Q: The site on this DUF2513 domain-containing protein mixes greasy helical side chains with charged residues and exposed loop backbone. How can a nanobody cover the nonpolar parts while still satisfying the polar ones?

Target: MKRDWGLIRDLLEHLESLDFGQHWEARELPGHSREVVAYHLQLLSQAALIAGSLQHSWTGQEQWVAHHLTLAGHDLLDRLRQEPVAAAVPVRKRA

Starting nanobody: DVQLQASGGGSVQAGGSLRLSCVASQNLSDNTLLGWYRQVPGSQRERVALIVRGLAGYAGSVEGRFTISRDNAKNSIYLQMNNLKPEDSAVYYCRANDSNSYWGQGTQVTVSS

Computed backbone of the complex, before any changes:
């Protein structure tokens, strides 16, 4: 499965937006299947960027459930929001 | 302050490969967001690949062709670029982003038709 930084940022933003005590269940997002989304949540958890786990629903289906960002997850999202391209005018560097 | 030294650029025919290297002057935390960016004159600097805590990700235009990696023992990050296209021609910059943001000096990649 592909690793997609756009999706990773979107997931971190979704988790940042949760109110206290809420959780986010893996589901389809625009351009990404539920399975791809769950895969990315698993990767983020393995990297200690989010807290969450694979859980069983009352129907016995497995579902990835995310609870919150870790401190490292918050820091990563802050760094991803820092886009440097607008500050650089390459021609001016030589003047 | 962290200094980053980028190297490995050059001229190559379309379909060819290059490996860029970026060496840091000191150890970088696992939480440091490391990456490669590229810029064509007159355009905005574009994110190419990022890596943090072993998690790597790519821009869609390079997915499947480029691979970012990190060697903690050498304080280095790499960009393996395969199946290069003329559209990949740019100056490539490495970046280390933590509390501060540090940039390498850039290395030119030129891909001929």
């Amino acid at each position: 499965m592909k690793r997609d930084w756009g999706l990773i940022r979107d997931l971190l933003e979704h988790l940042e937006s949760l109110d206290f005590g809420q959780h986010w269940e893996a589901r389809e997002l625009p351009g990404h299947s539920r399975e791809v989304v769950a895969y990315h949540l698993q990767l983020l958890s393995q990297a200690a960027l989010i807290a969450g786990s694979l859980q069983h629903s009352w129907t016995g289906q497995e579902q990835w459930v995310a609870h919150h960002l870790t401190l490292a997850g918050h820091d990563l999202l802050d760094r991803l929001r820092q886009e440097p391209v607008a500050a650089a005018v390459p021609v001016r560097k030589r003047a | 302050d962290v200094q980053l030294q980028a190297s490995g650029g050059g001229s190559v025919q379309a379909g060819g490969s290059l490996r860029l290297s970026c060496v840091a002057s000191q150890n970088l935390s696992d939480n440091t967001l490391l990456g490669w960016y590229r810029q064509v004159p007159g355009s905005q600097r574009e994110r190419v690949a990022l890596i943090v805590r072993g998690l790597a990700g790519y821009a869609g235009s390079v997915e499947g062709r480029f691979t970012i990696s990190r060697d903690n023992a050498k304080n280095s990050i790499y960009l393996q670029m395969n199946n290069l296209k003329p559209e990949d021609s740019a100056v490539y910059y490495c970046r280390a982003n933590d509390s501060n943001s540090y940039w390498g000096q850039g290395t030119q990649v030129t891909v001929s038709s």

A: Comparing mutants offers clues. All structures and binding effects here are computed, and would need experiments to confirm them. Numbering is sequential along each chain, rather than by an antibody scheme.

At the start, the binder's CDR2 lies against target Trp5 and nearby helical residues, CDR1 and CDR3 meet target Arg79, and the framework reaches target Glu83 and Pro84. Each mutant is compared with the template, the best design so far.

Q: What happens with R53P and S99Y together?

A: Binder Arg53 hydrogen-bonds to the target's Ala47 backbone and packs against its Leu49, while binder Ser99 only grazes target Arg79. Predicted affinity is lower, and no reliable pose emerges. Proline cannot donate that hydrogen bond and may distort CDR2, but the tyrosine could also be responsible.

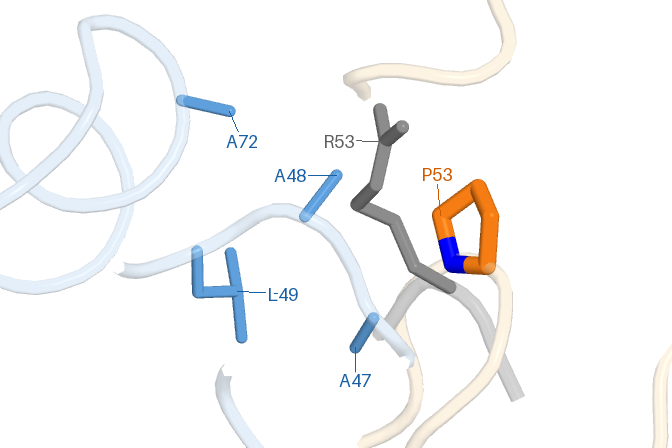
R53P near target Ala47, Leu49 and Ala72, with the old side chain gray, the new one orange and target residues blue. These views use one predicted model apiece and draw its polar contacts as dashes; some don't hold up in repeat predictions, and the text doesn't count them.

Q: What about G54Y with N97W?

A: Binder Gly54 has no lasting contact, and binder Asn97 rests against target Arg79. The modelled interaction gets weaker, with the binder's placement uncertain. Either ring might crowd the interface, or CDR2 may need glycine's flexibility.

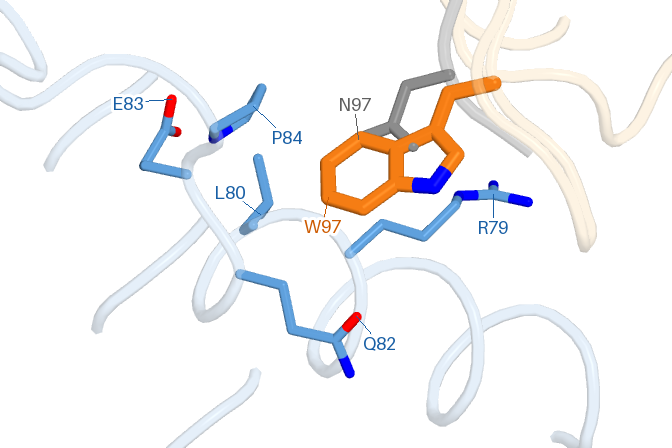
N97W beside target Arg79, Leu80, Gln82 and Glu83.

Q: How does Y58S fare?

A: The binder's Tyr58 only brushes target Arg3 and Trp5. The mutation is predicted to be neutral, so the template stays. Ser58 makes a backbone-to-backbone hydrogen bond with Trp5, while binder Arg53 and Glu63 lose their packing on target Leu49 and Lys2, respectively. The ring appears dispensable.

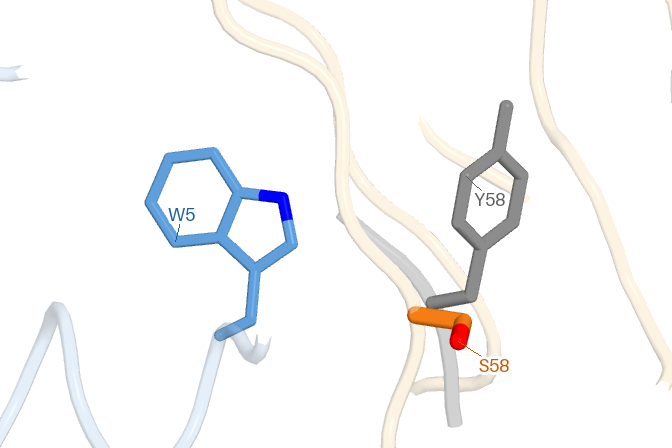
Y58S next to target Trp5.

Q: And A56W combined with R95T?

A: The backbone of binder Ala56 hydrogen-bonds to target Arg3, and binder Arg95 lies against target Pro84. This pair is predicted to be deleterious and yields no dependable pose. Tryptophan may disturb the close backbone approach, or threonine may be too short to replace arginine.

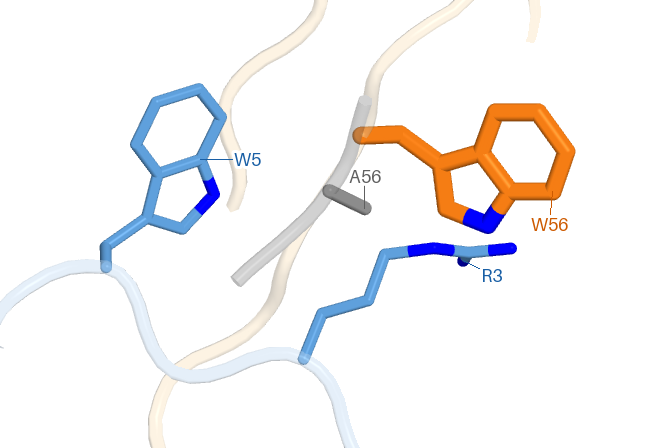
A56W alongside target Arg3 and Trp5.

Q: What does L50Q do?

A: Binder Leu50 packs against target Trp5. With glutamine there, predicted affinity is lower and the pose is uncertain. A polar amide is probably a poor substitute for a hydrocarbon against the indole ring, since burying it costs hydrogen bonds to water.

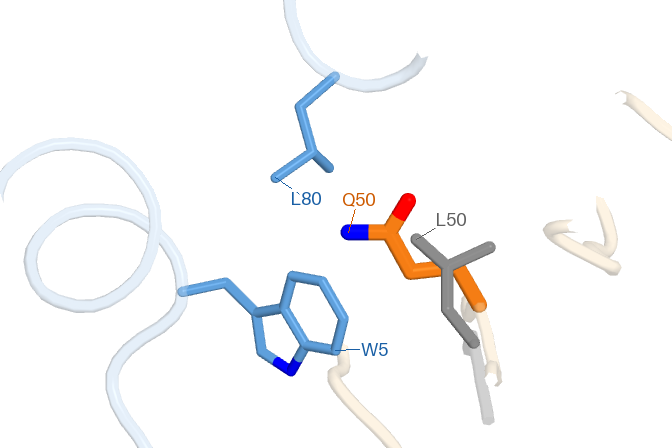
L50Q with target Trp5 and Leu80.

Q: What is the effect of G57L?

A: Binder Gly57 makes a backbone hydrogen bond to target Trp5. The modelled interaction gets stronger, and this mutant becomes the template.

Leu57 packs on target Arg3 and Trp5, and binder Arg47 also settles against Trp5. Binder Val52 and Leu55 lose contact with that ring, and Leu55 also leaves target Ile8. The new side chain plausibly covers enough surface to outweigh those losses.

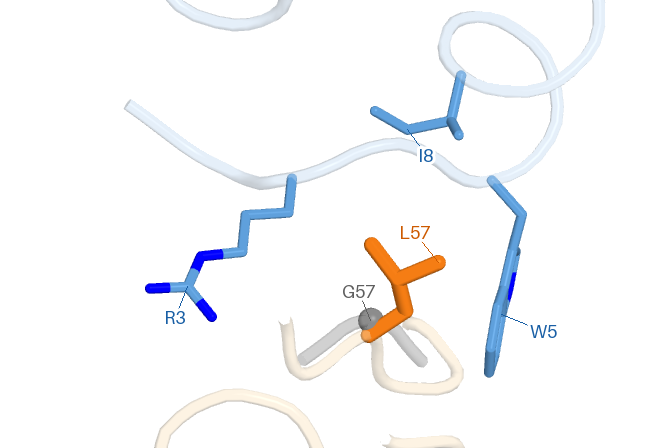
G57L among target Arg3, Trp5 and Ile8.

Q: How do N97Q and S99G behave together?

A: Binder Asn97 packs on target Arg79, which binder Ser99 scarcely reaches. Predicted affinity is higher, and both mutations are carried forward.

Gln97 keeps the packing and adds hydrogen bonds to the target's Arg79 backbone and Gln82, while Gly99 remains peripheral. Binder Arg47 gains bonds to the backbone of target Leu80 and Gln82, although some contacts go, including the bond from binder Ala56 to target Arg3. Glutamine's extra reach is a plausible explanation, but glycine may contribute by letting the loop adjust.

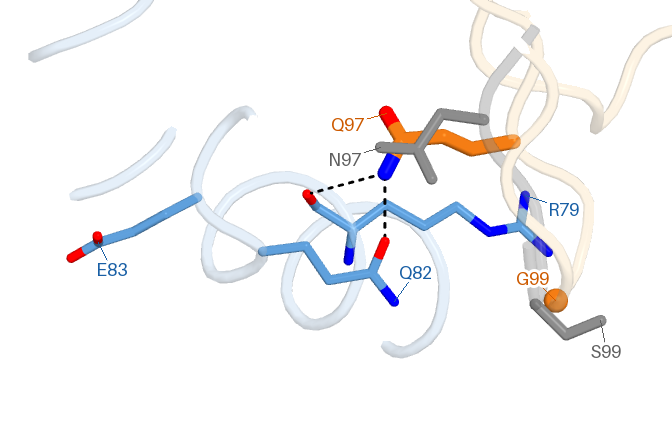
N97Q and S99G near target Arg79, Gln82 and Glu83.

Q: What about A56L with L57Y?

A: In this template, binder Ala56 hardly meets target Arg3, and binder Leu57 lies on target Trp5 and Ile8. The modelled interaction gets much weaker, and no convincing pose is found. Enlarging two neighbors at once may overfill the space beside the target's N-terminal segment.

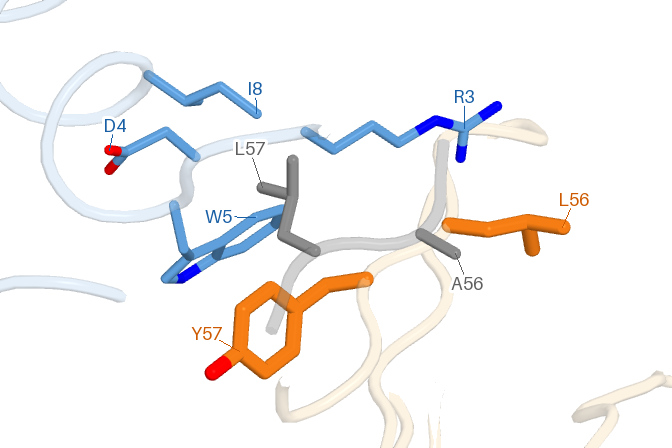
L57Y and A56L beside target Arg3, Asp4, Trp5 and Ile8.

Q: And D98W alone?

A: Binder Asp98 has only marginal contact with target Arg79. The mutation is predicted to be strongly deleterious, leaving the pose unresolved. That slight contact does not explain so large an effect. Aspartate may help shape CDR3 or complement the arginine's charge, or tryptophan may simply not fit.

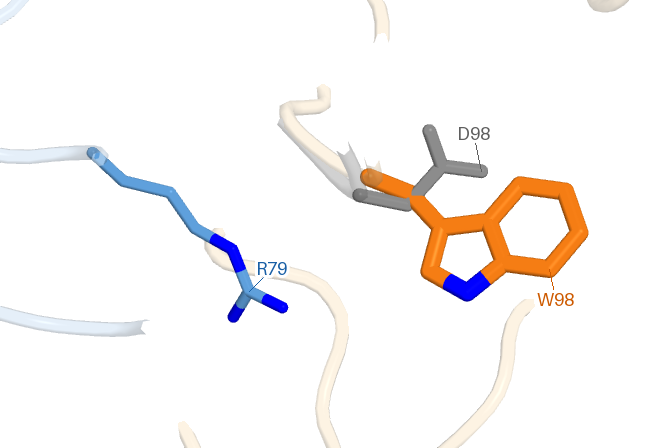
D98W next to target Arg79.

Q: What happens with L57V?

A: Binder Leu57 contacts target Trp5 and Ile8. Predicted affinity is higher with valine, which enters the template.

Val57 packs along target Arg3, Asp4 and Trp5. Binder Ala56 regains its backbone bond to Arg3, the backbone of binder Asp98 bonds to target Arg79, and binder Trp103 reaches target Val85. Valine is compact and favors an extended backbone, so it may offer nonpolar cover while letting the chains lie closer.

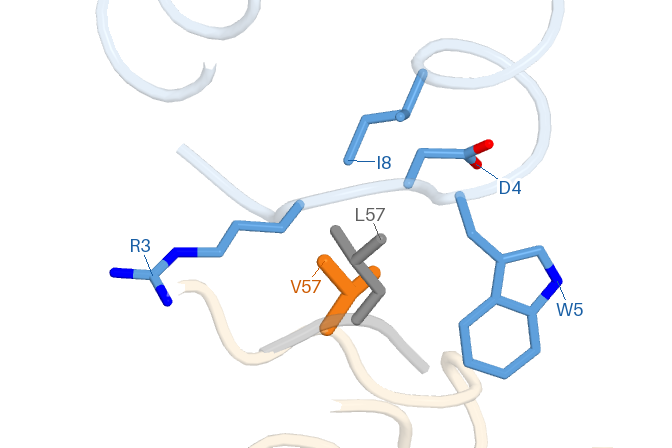
L57V among target Arg3, Asp4, Trp5 and Ile8.

Q: How does Y58S fare when paired with S101D?

A: Binder Tyr58 skims target Arg3 and Trp5, and binder Ser101 skims target Gln82. The pair is predicted to be beneficial, and the template takes both.

Ser58 only grazes Arg3, and Asp101 only grazes target Glu83. Binder Arg47 and Trp103 lose their packing on target Trp5 and Val85, respectively, so the contacts do not explain the gain. Y58S alone was neutral on an earlier template, which is not enough to credit Asp101.

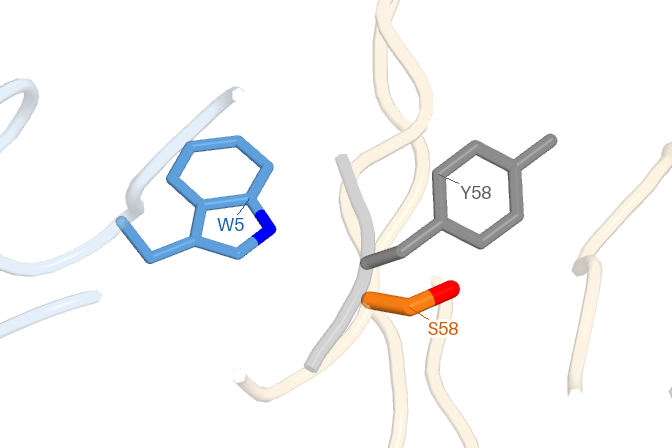
Y58S shown with target Trp5.

Q: What does R95Y do?

A: Binder Arg95 now hydrogen-bonds to the backbone of target Glu83. With tyrosine, predicted affinity is much lower.

Tyr95 packs on target Pro84, and binder Arg47 gains Trp5 packing and a Glu83 salt bridge on the target. However, Arg95's bond is gone, binder Gln97 loses both its hydrogen bonds, and binder Leu33 leaves target Leu76. The ring seems to unsettle a polar network that the new contacts cannot replace.

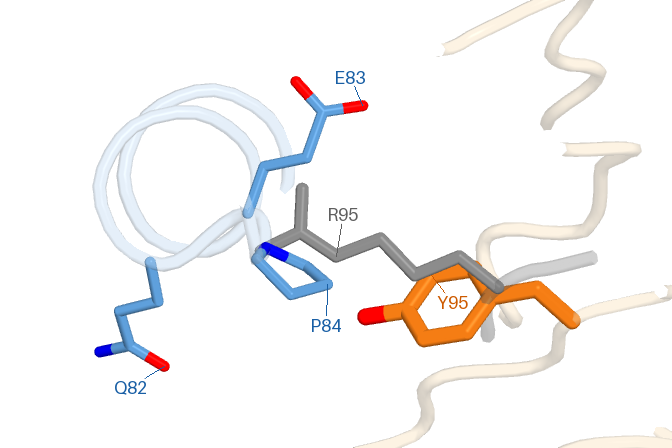
R95Y near target Gln82, Glu83 and Pro84.

Q: And L55R?

A: Binder Leu55 sits against target Leu43. The modelled interaction gets far weaker, with no trustworthy pose. Arginine would bring a charge to a nonpolar helical patch, where shedding its water is probably costly.

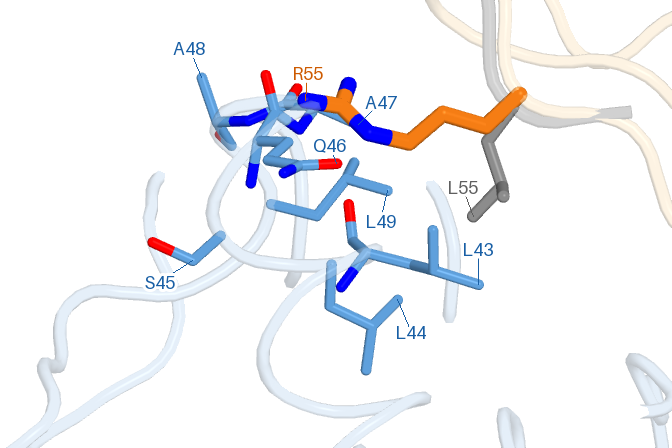
L55R, overlaid on the template's pose, near target Leu43, Leu44, Ala47 and Leu49.

Q: What about A56W together with R95L?

A: Binder Ala56 bonds through its backbone to target Arg3, and binder Arg95 bonds to the backbone of target Glu83. The combination is predicted to be strongly deleterious, and the binder has no reliable placement. Leucine's side chain cannot hydrogen-bond, and tryptophan may crowd CDR2. Neither mutation is isolated, so their shares are unknown.

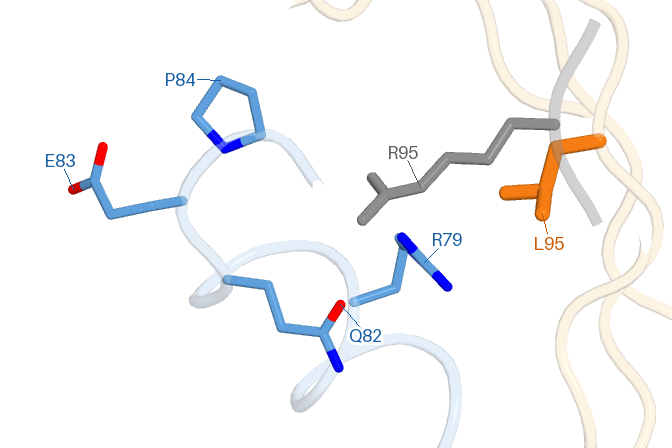
R95L beside target Arg79, Gln82, Glu83 and Pro84.

Q: How do V57S and Q97G turn out?

A: Binder Val57 packs along target Arg3, Asp4 and Trp5, with a backbone bond to Trp5. Binder Gln97 packs on target Arg79 and bonds to its backbone and to target Gln82. Predicted affinity is far lower, and the pose is in doubt. Serine offers less nonpolar surface and glycine has no amide side chain, so two separate patches probably suffer.

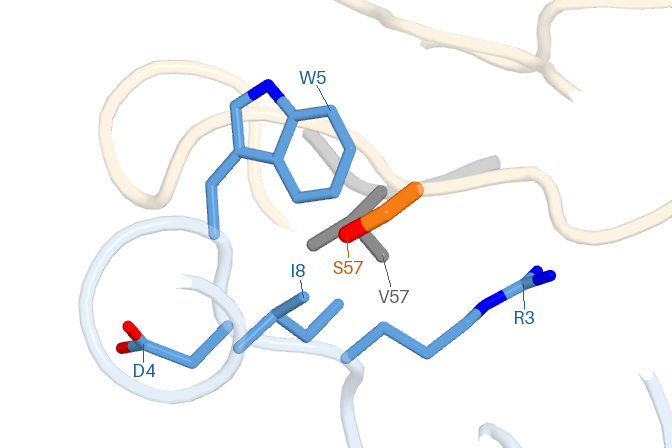
V57S among target Arg3, Asp4, Trp5 and Ile8.

Q: What is the result of N100S with D101L?

A: Binder Asn100 has no persistent contact, and binder Asp101 just brushes target Glu83. The modelled interaction gets much weaker.

Ser100 still makes no steady contact, and Leu101 only grazes target Pro84. Binder Gln44 picks up target Ala86, but binder Gln97 loses its bond to the target's Arg79 backbone. The mutations may act indirectly through CDR3's shape, though the contacts explain the size of the drop poorly.

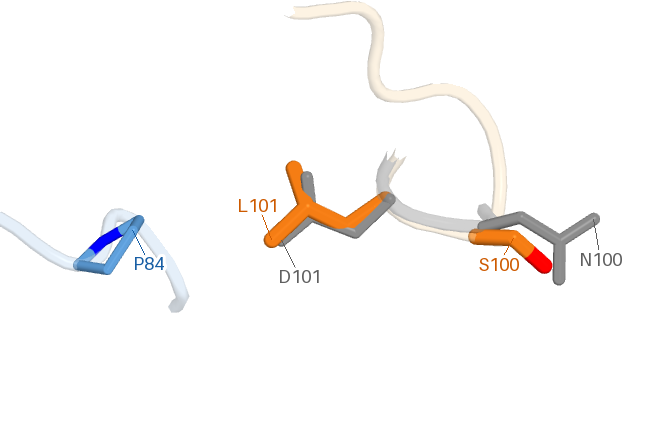
D101L and N100S near target Pro84, with the template overlaid on the mutant's pose.

Q: Which design is best overall?

A: The one carrying G57V, Y58S, N97Q, S99G and S101D. Its predicted affinity is much higher than the starting nanobody's, and its interface is modelled with confidence.

Final nanobody: DVQLQASGGGSVQAGGSLRLSCVASQNLSDNTLLGWYRQVPGSQRERVALIVRGLAVSAGSVEGRFTISRDNAKNSIYLQMNNLKPEDSAVYYCRAQDGNDYWGQGTQVTVSS

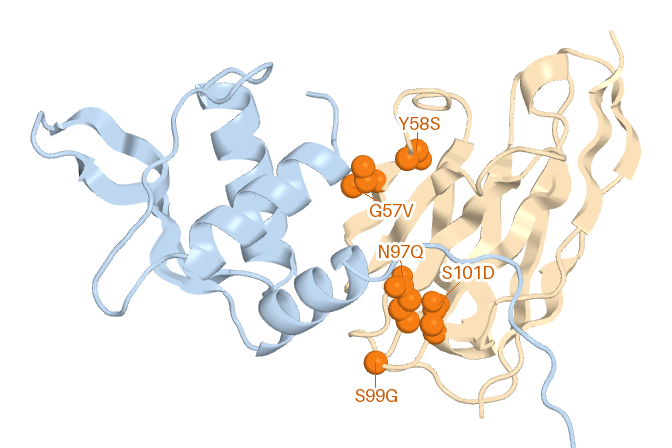
The whole final complex, with the target pale blue, the binder pale orange and side chains that differ from the start as orange spheres.

Q: What does this target want from a binder?

A: The predictions favor nonpolar cover for its helices and hydrogen bonds to its backbone. In CDR2, that means compact Val57 along target Arg3 to Trp5, Leu50 against target Trp5 and Leu55 against target Leu43. Binder Ala56 and Arg53 supply bonds to target Arg3 and Ala47, respectively.

In CDR3, they favor long polar side chains, with Arg95 reaching the target's Glu83 backbone and Gln97 bridging target Arg79 and Gln82. Around these, binder Leu33 covers target Leu76 and Leu80, and binder Tyr37 and Trp103 rest on target Pro84, though these three are never varied.

The clearest things to avoid are an amide at binder position 50, arginine at 55, tyrosine at 95 and tryptophan at 98. Bulk at 54, 56 or 97 and proline at 53 are also suspect, but appear only in paired mutations. Even CDR3 positions with little target contact deserve care, since changing them can sharply lower predicted affinity.